# Substitutions in a minibinder against a DUF3168 protein

The target is a DUF3168 domain-containing protein from Alphaproteobacteria.

Target sequence: MTIEGSDIIGALLLEGADLIAVVPADRIRAGRLPEGIPLPALLVRGVSSVARQPLKRNGPVRRTDRVSVTVRADSHRDRKDIISLVRRFCAFRTGQLGGGQNVSVLSAGTGPDVNGPGDSFEKTQDFRVSWDAED

Starting binder: GDEDLDYDDPDEVFRYINRVIRRLARRYGDEDDFLRAMRRFGRRLLRRYGDYDDDEFEDMLRPLLRFARRRHREIMAAAQ

Backbone model:
Amino acid sequence: MTIEGSDIIGALLLEGADLIAVVPADRIRAGRLPEGIPLPALLVRGVSSVARQPLKRNGPVRRTDRVSVTVRADSHRDRKDIISLVRRFCAFRTGQLGGGQNVSVLSAGTGPDVNGPGDSFEKTQDFRVSWDAED
Amino acid sequence: GDEDLDYDDPDEVFRYINRVIRRLARRYGDEDDFLRAMRRFGRRLLRRYGDYDDDEFEDMLRPLLRFARRRHREIMAAAQ
Repeated sequence: MTIEGSDIIGALLLEGADLIAVVPADRIRAGRLPEGIPLPALLVRGVSSVARQPLKRNGPVRRTDRVSVTVRADSHRDRKDIISLVRRFCAFRTGQLGGGQNVSVLSAGTGPDVNGPGDSFEKTQDFRVSWDAED
Repeated sequence: GDEDLDYDDPDEVFRYINRVIRRLARRYGDEDDFLRAMRRFGRRLLRRYGDYDDDEFEDMLRPLLRFARRRHREIMAAAQ
């Protein structure tokens, strides 16, 4: 079974009770947001992936994914509050997380405040996620 | 050295952060003093990641300090 960094980030978001209270779990999506999805919503996307060879032969491959989390909301205040919650539950996390072993999560930059479909309010926070990838 | 840090590699960055945490924990047993020192380090570290505005900066600093507080408590408990 192969997991991706976006699976790990998605799991961390779903563990955030304060976040789920504002963005219901069925509005946290991978790949793309369906047309007409009620707001606020979160979109989790893998952007790139790098695998590093282990120091030992037969050891686990160390994989790092860049993962984007985009908030789409009805107001500037909701966008601001929700991106803060995303950061709270994802940034600087370590351990066995989201089905991944030896996980480390680091922030990787944030995008500007932008408008999305239907005059929505969007913002993106990126993370770099490393873990021991299994066969 | 530290100037060779690959900021795109979370493993290198966390190894660096943990080294700083251990160094500061040796100097500051008191949690509030430790966190004040960690806040100064965190400001320097996070400025290397980009142009955060003040609110975004605090959003990132808070989880870093939460991680550091947990590590400090583990280190102090092990030292008893």

All structures and binding outcomes here are computed predictions, not measurements.

## Aspartates 8 and 9 to leucine

Are these binder substitutions likely to harm binding?

Result: Yes, likely very harmful, so the start remains the running best. Both loop leucines still reach the target, but position 8 loses its salt bridge to target Arg128, a plausible cost.

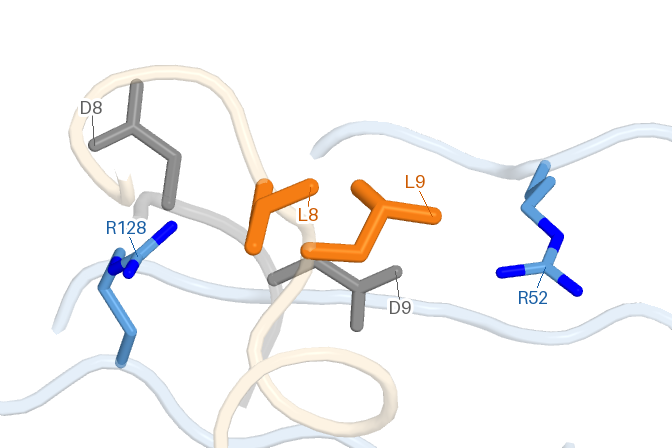
Aspartates 8 and 9 to leucine, with old side chains gray, new ones orange, and target Arg52 and Arg128 blue. Dashes in these pictures mark polar contacts in a single prediction; the text counts only contacts that most of the models share.

## Isoleucine 17 to valine, aspartate 59 to tyrosine

What does this pair do to predicted affinity?

Result: It reduces it sharply and is dropped. The shorter valine loses contact with target Phe92. Tyrosine gives up a hydrogen bond to target Ser84 and a salt bridge to target Arg87. Either substitution could be responsible.

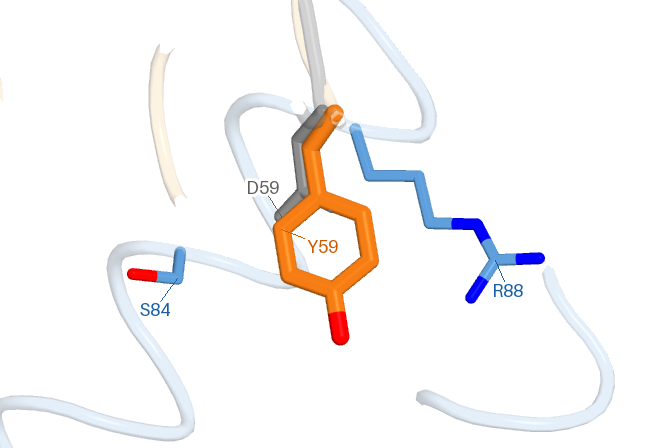
Aspartate 59 to tyrosine, beside target Ser84 and Arg88.

## Phenylalanine 67 to histidine

How, does this substitution change modelled binding?

Result: It erodes binding and is not kept. Phenylalanine in helix 3 rests against target Thr94, which the smaller, more polar histidine only grazes. Binder Asp59 also loses its salt bridge to target Arg87.

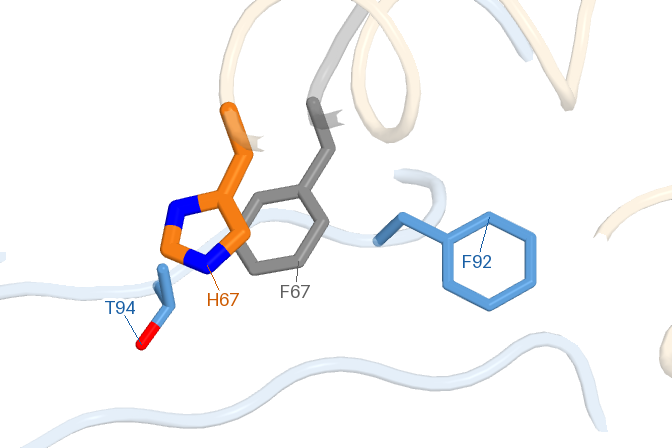
Phenylalanine 67 to histidine, near target Phe92 and Thr94.

## Aspartate 9 to glutamine, valine 13 to leucine

What is this variant's expected effect on binding?

Result: It is expected to diminish binding greatly and is discarded. Glutamine lets go of target Arg52. Leucine still meets target Leu106, but binder Pro10 loses contact with target Leu106 and Ser130, perhaps crowded by the larger side chain.

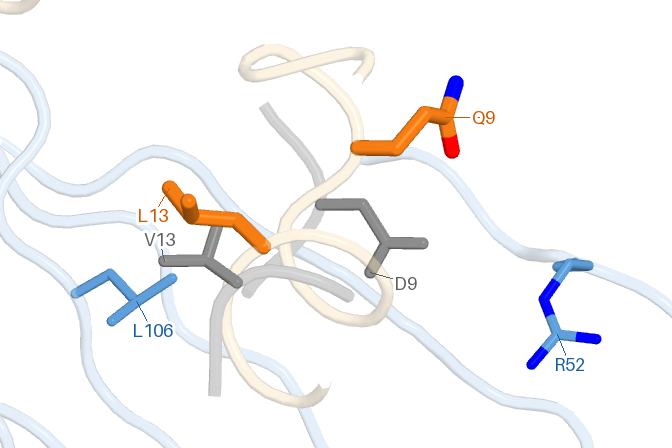
Aspartate 9 to glutamine and valine 13 to leucine, with target Arg52 and Leu106.

## Phenylalanine 14 to glycine, aspartate 59 to glutamate

Does this pair compromise predicted binding relative to the running best?

Result: Yes, severely, and it is dropped. The binder cannot be placed reliably, so its new contacts are unknown. Glycine removes a ring that lay against target Phe92, Thr94, Ser104 and Val105, and may loosen helix 1. Glutamate's share cannot be separated out.

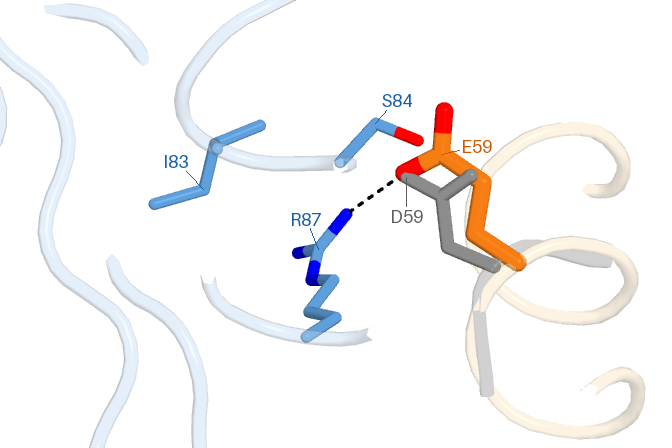
Aspartate 59 to glutamate, with target Ile83, Ser84 and Arg87.

## Phenylalanine 14 to threonine

Is threonine here likely to harm binding?

Result: Yes, likely very harmful, so phenylalanine stays. Threonine only brushes target Thr94, Ser104 and Leu106. This lone substitution suggests that the patch around target Phe92 needs a large nonpolar partner.

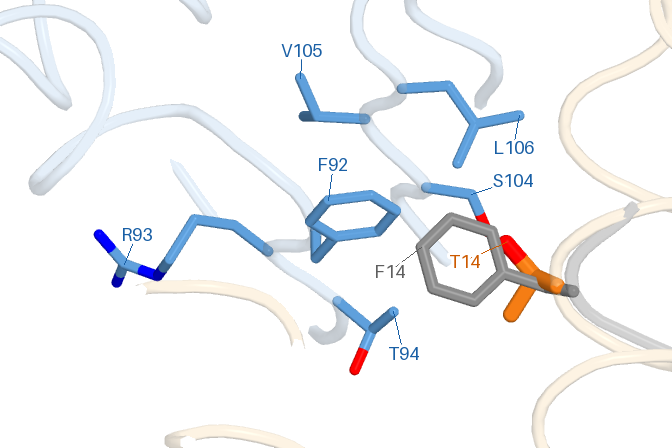
Phenylalanine 14 to threonine, facing target Phe92, Thr94, Ser104, Val105 and Leu106.

## Proline 10 to valine, aspartate 11 to serine

What do these substitutions do to predicted affinity?

Result: They reduce it greatly, and neither is kept. At the start of helix 1, valine retains most of proline's partners but trades target Thr64 for Ser104. Serine replaces a salt bridge to target Arg62 with a hydrogen bond. Both shape and charge may matter.

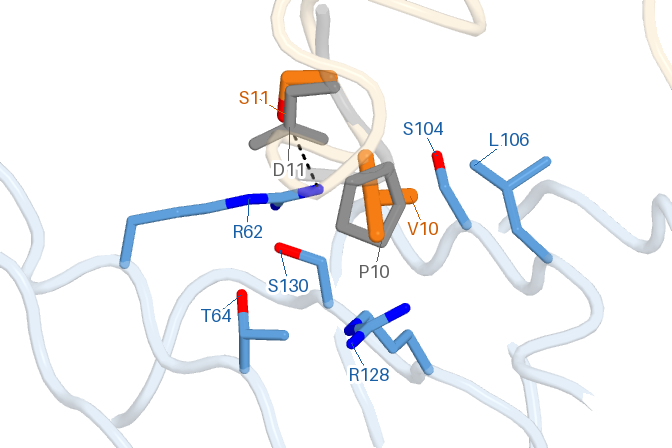
Proline 10 to valine and aspartate 11 to serine, among target Arg62, Thr64, Leu106 and Arg128.

## Tyrosine 49 to methionine

Briefly, how does methionine here change modelled binding?

Result: It boosts binding, and this variant becomes the running best. Both side chains reach from helix 2 to target Leu106, but flexible methionine may fit more easily. Salt bridges also appear from binder Asp6 to target Arg52 and from binder Asp59 to target Arg88.

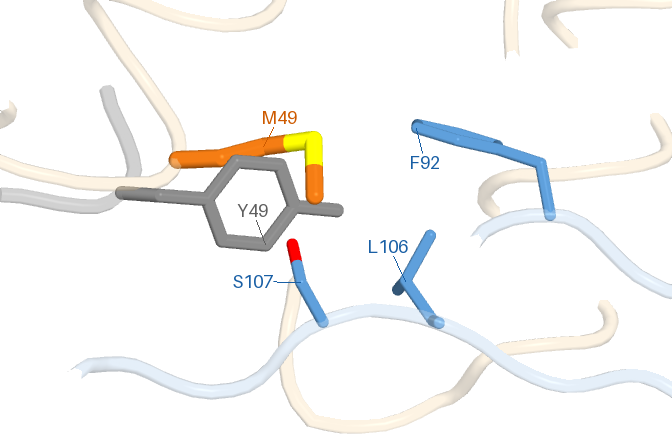
Tyrosine 49 to methionine, beside target Phe92, Leu106 and Ser107.

## Glutamate 56 to lysine, leucine 64 to methionine

What effect on binding is expected from this helix 3 pair?

Result: It is expected to diminish binding and is set aside. Lysine hydrogen-bonds to target Thr110 but forfeits salt bridges to target Arg87 and Lys123. Methionine preserves leucine's contact with target Phe92, making the charge reversal the likelier, though unproven, cause.

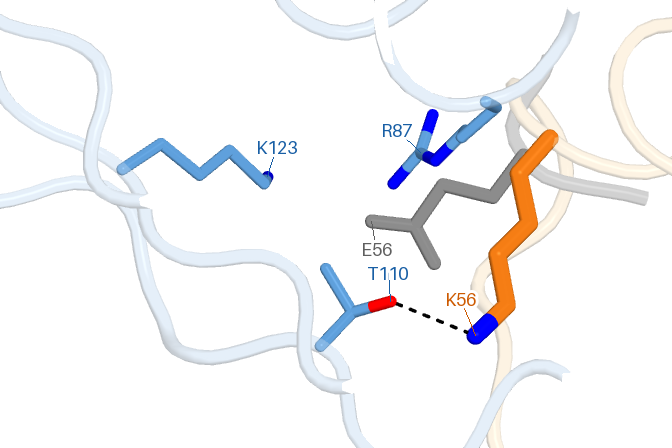
Glutamate 56 to lysine, with target Arg87, Thr110 and Lys123.

## Arginine 48 to histidine, arginine 62 to glutamate

Does this variant compromise predicted binding relative to the running best?

Result: No, it is an improvement, and both substitutions carry forward. Binder Arg62 sat near the equally positive target Arg88, and glutamate turns that likely repulsion into a salt bridge. Position 48 makes no lasting target contact before or after, though it could contribute indirectly.

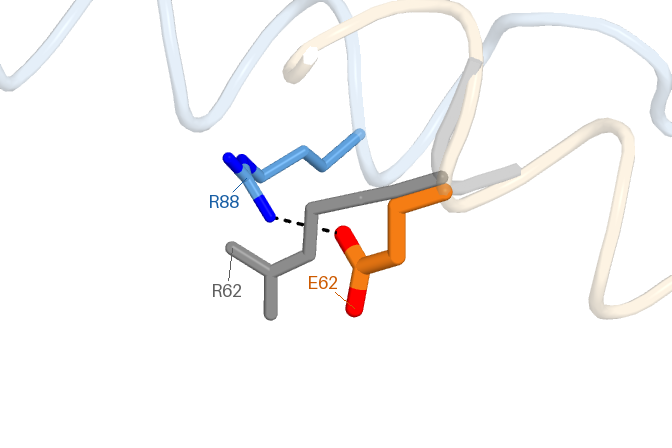
Arginine 62 to glutamate, beside target Arg88.

## Methionine 49 to asparagine, phenylalanine 67 to tryptophan

Is this pair likely to be harmful to binding?

Result: Yes, likely harmful, so it is dropped. In the running best, methionine nestles against target Phe92, Leu106 and Ser107, whereas asparagine offers only a backbone hydrogen bond to target Gly109. Tryptophan loses phenylalanine's light contact with target Phe92 and Thr94.

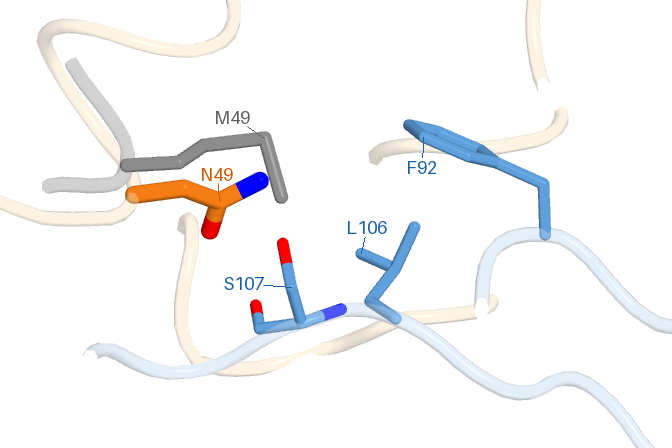
Methionine 49 to asparagine, near target Phe92, Leu106 and Ser107.

## Methionine 49 to arginine

What does arginine here do to predicted affinity?

Result: It reduces it, so methionine stays. Arginine hydrogen-bonds to the backbone of target Ser107 but abandons the packing against target Phe92 and Leu106. A polar bond seems a poor exchange on this nonpolar surface.

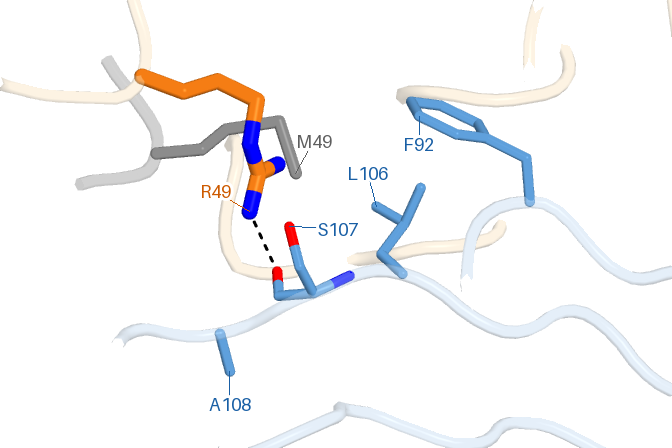
Methionine 49 to arginine, with target Phe92, Leu106, Ser107 and Ala108.

## Aspartate 30 to glycine

In short, how does this substitution change modelled binding?

Result: It leaves binding about as is and is not adopted. This loop position has no stable contact with the target in either form, which probably explains its tolerance.

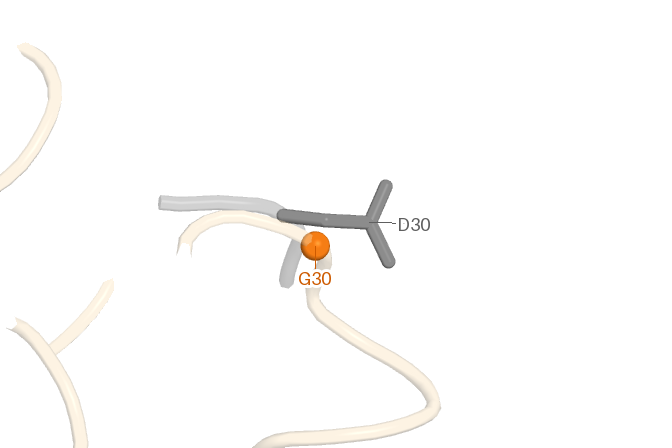
Aspartate 30 to glycine, with no target residue close enough to draw.

## Aspartate 2 to isoleucine, tyrosine 52 to methionine

What is the expected effect of these loop substitutions on binding?

Result: They are expected to enhance binding, and both join the running best. Position 2 holds no target contact either way. Tyrosine met target Thr110 and hydrogen-bonded to target Gln125, while methionine merely skims target Ser107. With mixed gains and losses elsewhere, the contacts do not explain the improvement.

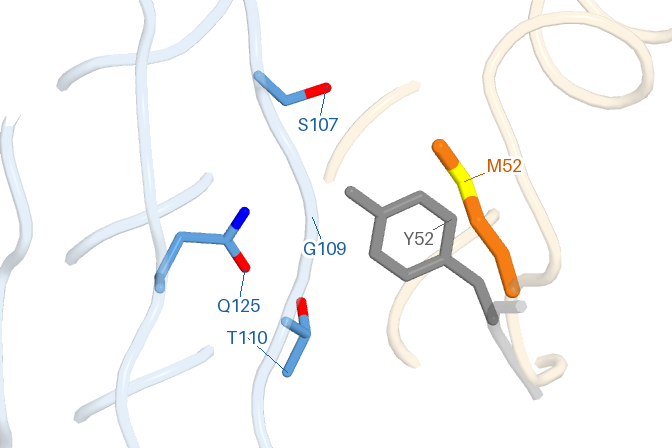
Tyrosine 52 to methionine, near target Ser107, Gly109, Thr110 and Gln125.

## Proline 63 to phenylalanine

Does phenylalanine here compromise predicted binding relative to the running best?

Result: No, it roughly matches it, and proline stays. The ring keeps target Ala91 and adds target Arg87 and Arg88. However, binder Ile17, Leu46 and Met49 lose contact with target Phe92, possibly cancelling the gain.

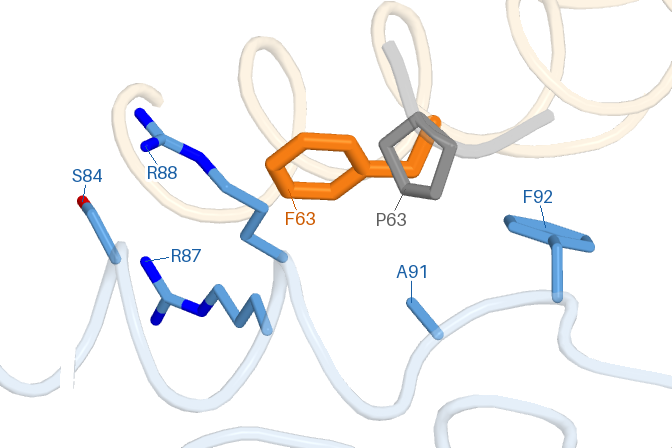
Proline 63 to phenylalanine, among target Arg87, Arg88, Ala91 and Phe92.

## Aspartate 8 to glycine, methionine 60 to glutamate

Is this variant likely to harm binding?

Result: No, likely neutral, and the running best stands. Glycine loses the salt bridge to target Arg128. Glutamate exchanges packing against target Arg87 and Ser107 for a hydrogen bond to that serine. Either the effects offset each other, or the bridge matters less than the double leucine variant suggests.

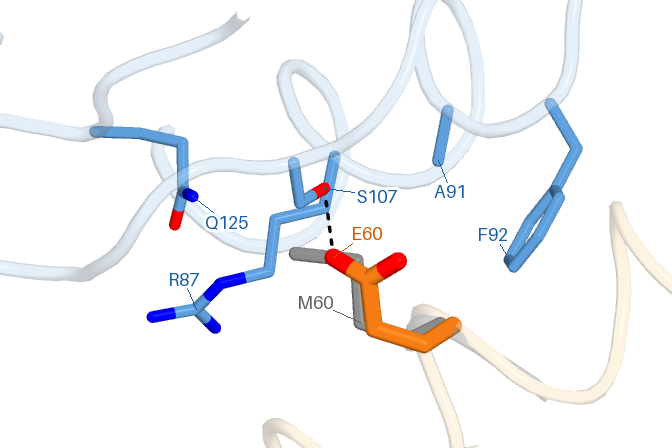
Methionine 60 to glutamate, with target Arg87, Phe92 and Ser107.

## The overall best design

The best design combines aspartate 2 to isoleucine, arginine 48 to histidine, tyrosine 49 to methionine, tyrosine 52 to methionine and arginine 62 to glutamate. Its predicted binding is far better than the start's, and its interface is modelled with confidence.

Final binder: GIEDLDYDDPDEVFRYINRVIRRLARRYGDEDDFLRAMRRFGRRLLRHMGDMDDDEFEDMLEPLLRFARRRHREIMAAAQ

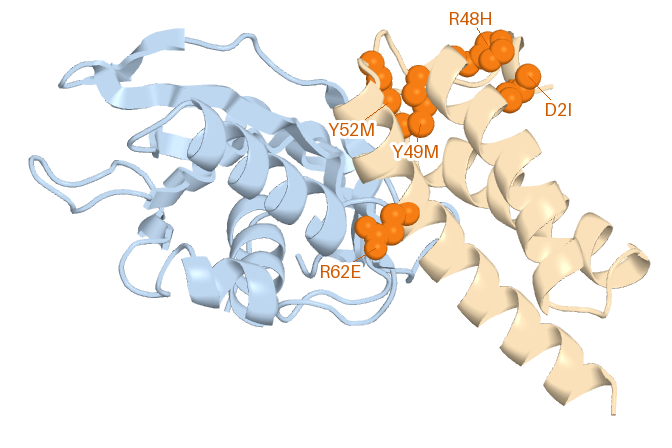
The final complex, with the target pale blue, the binder pale orange and substituted side chains as orange spheres.

## What this target wants from a binder

The predictions favor nonpolar cover over target Phe92, Leu106 and their neighbors. Single substitutions support phenylalanine at binder positions 14 and 67, and methionine over tyrosine or arginine at 49. Binder Pro10, Val13 and Ile17 also seem worth keeping, though each is tested only in a pair.

The predictions also favor acidic side chains opposite the target's arginines: binder Glu56, Asp59 and Glu62 facing target Arg87 and Arg88, and binder Asp9 and Asp11 facing target Arg52 and Arg62. This evidence, too, comes from paired substitutions.

They argue against small residues at binder position 14, polar ones at 49, and positive charges facing target Arg87 or Arg88. Extra bulk at binder position 63 brings no predicted gain.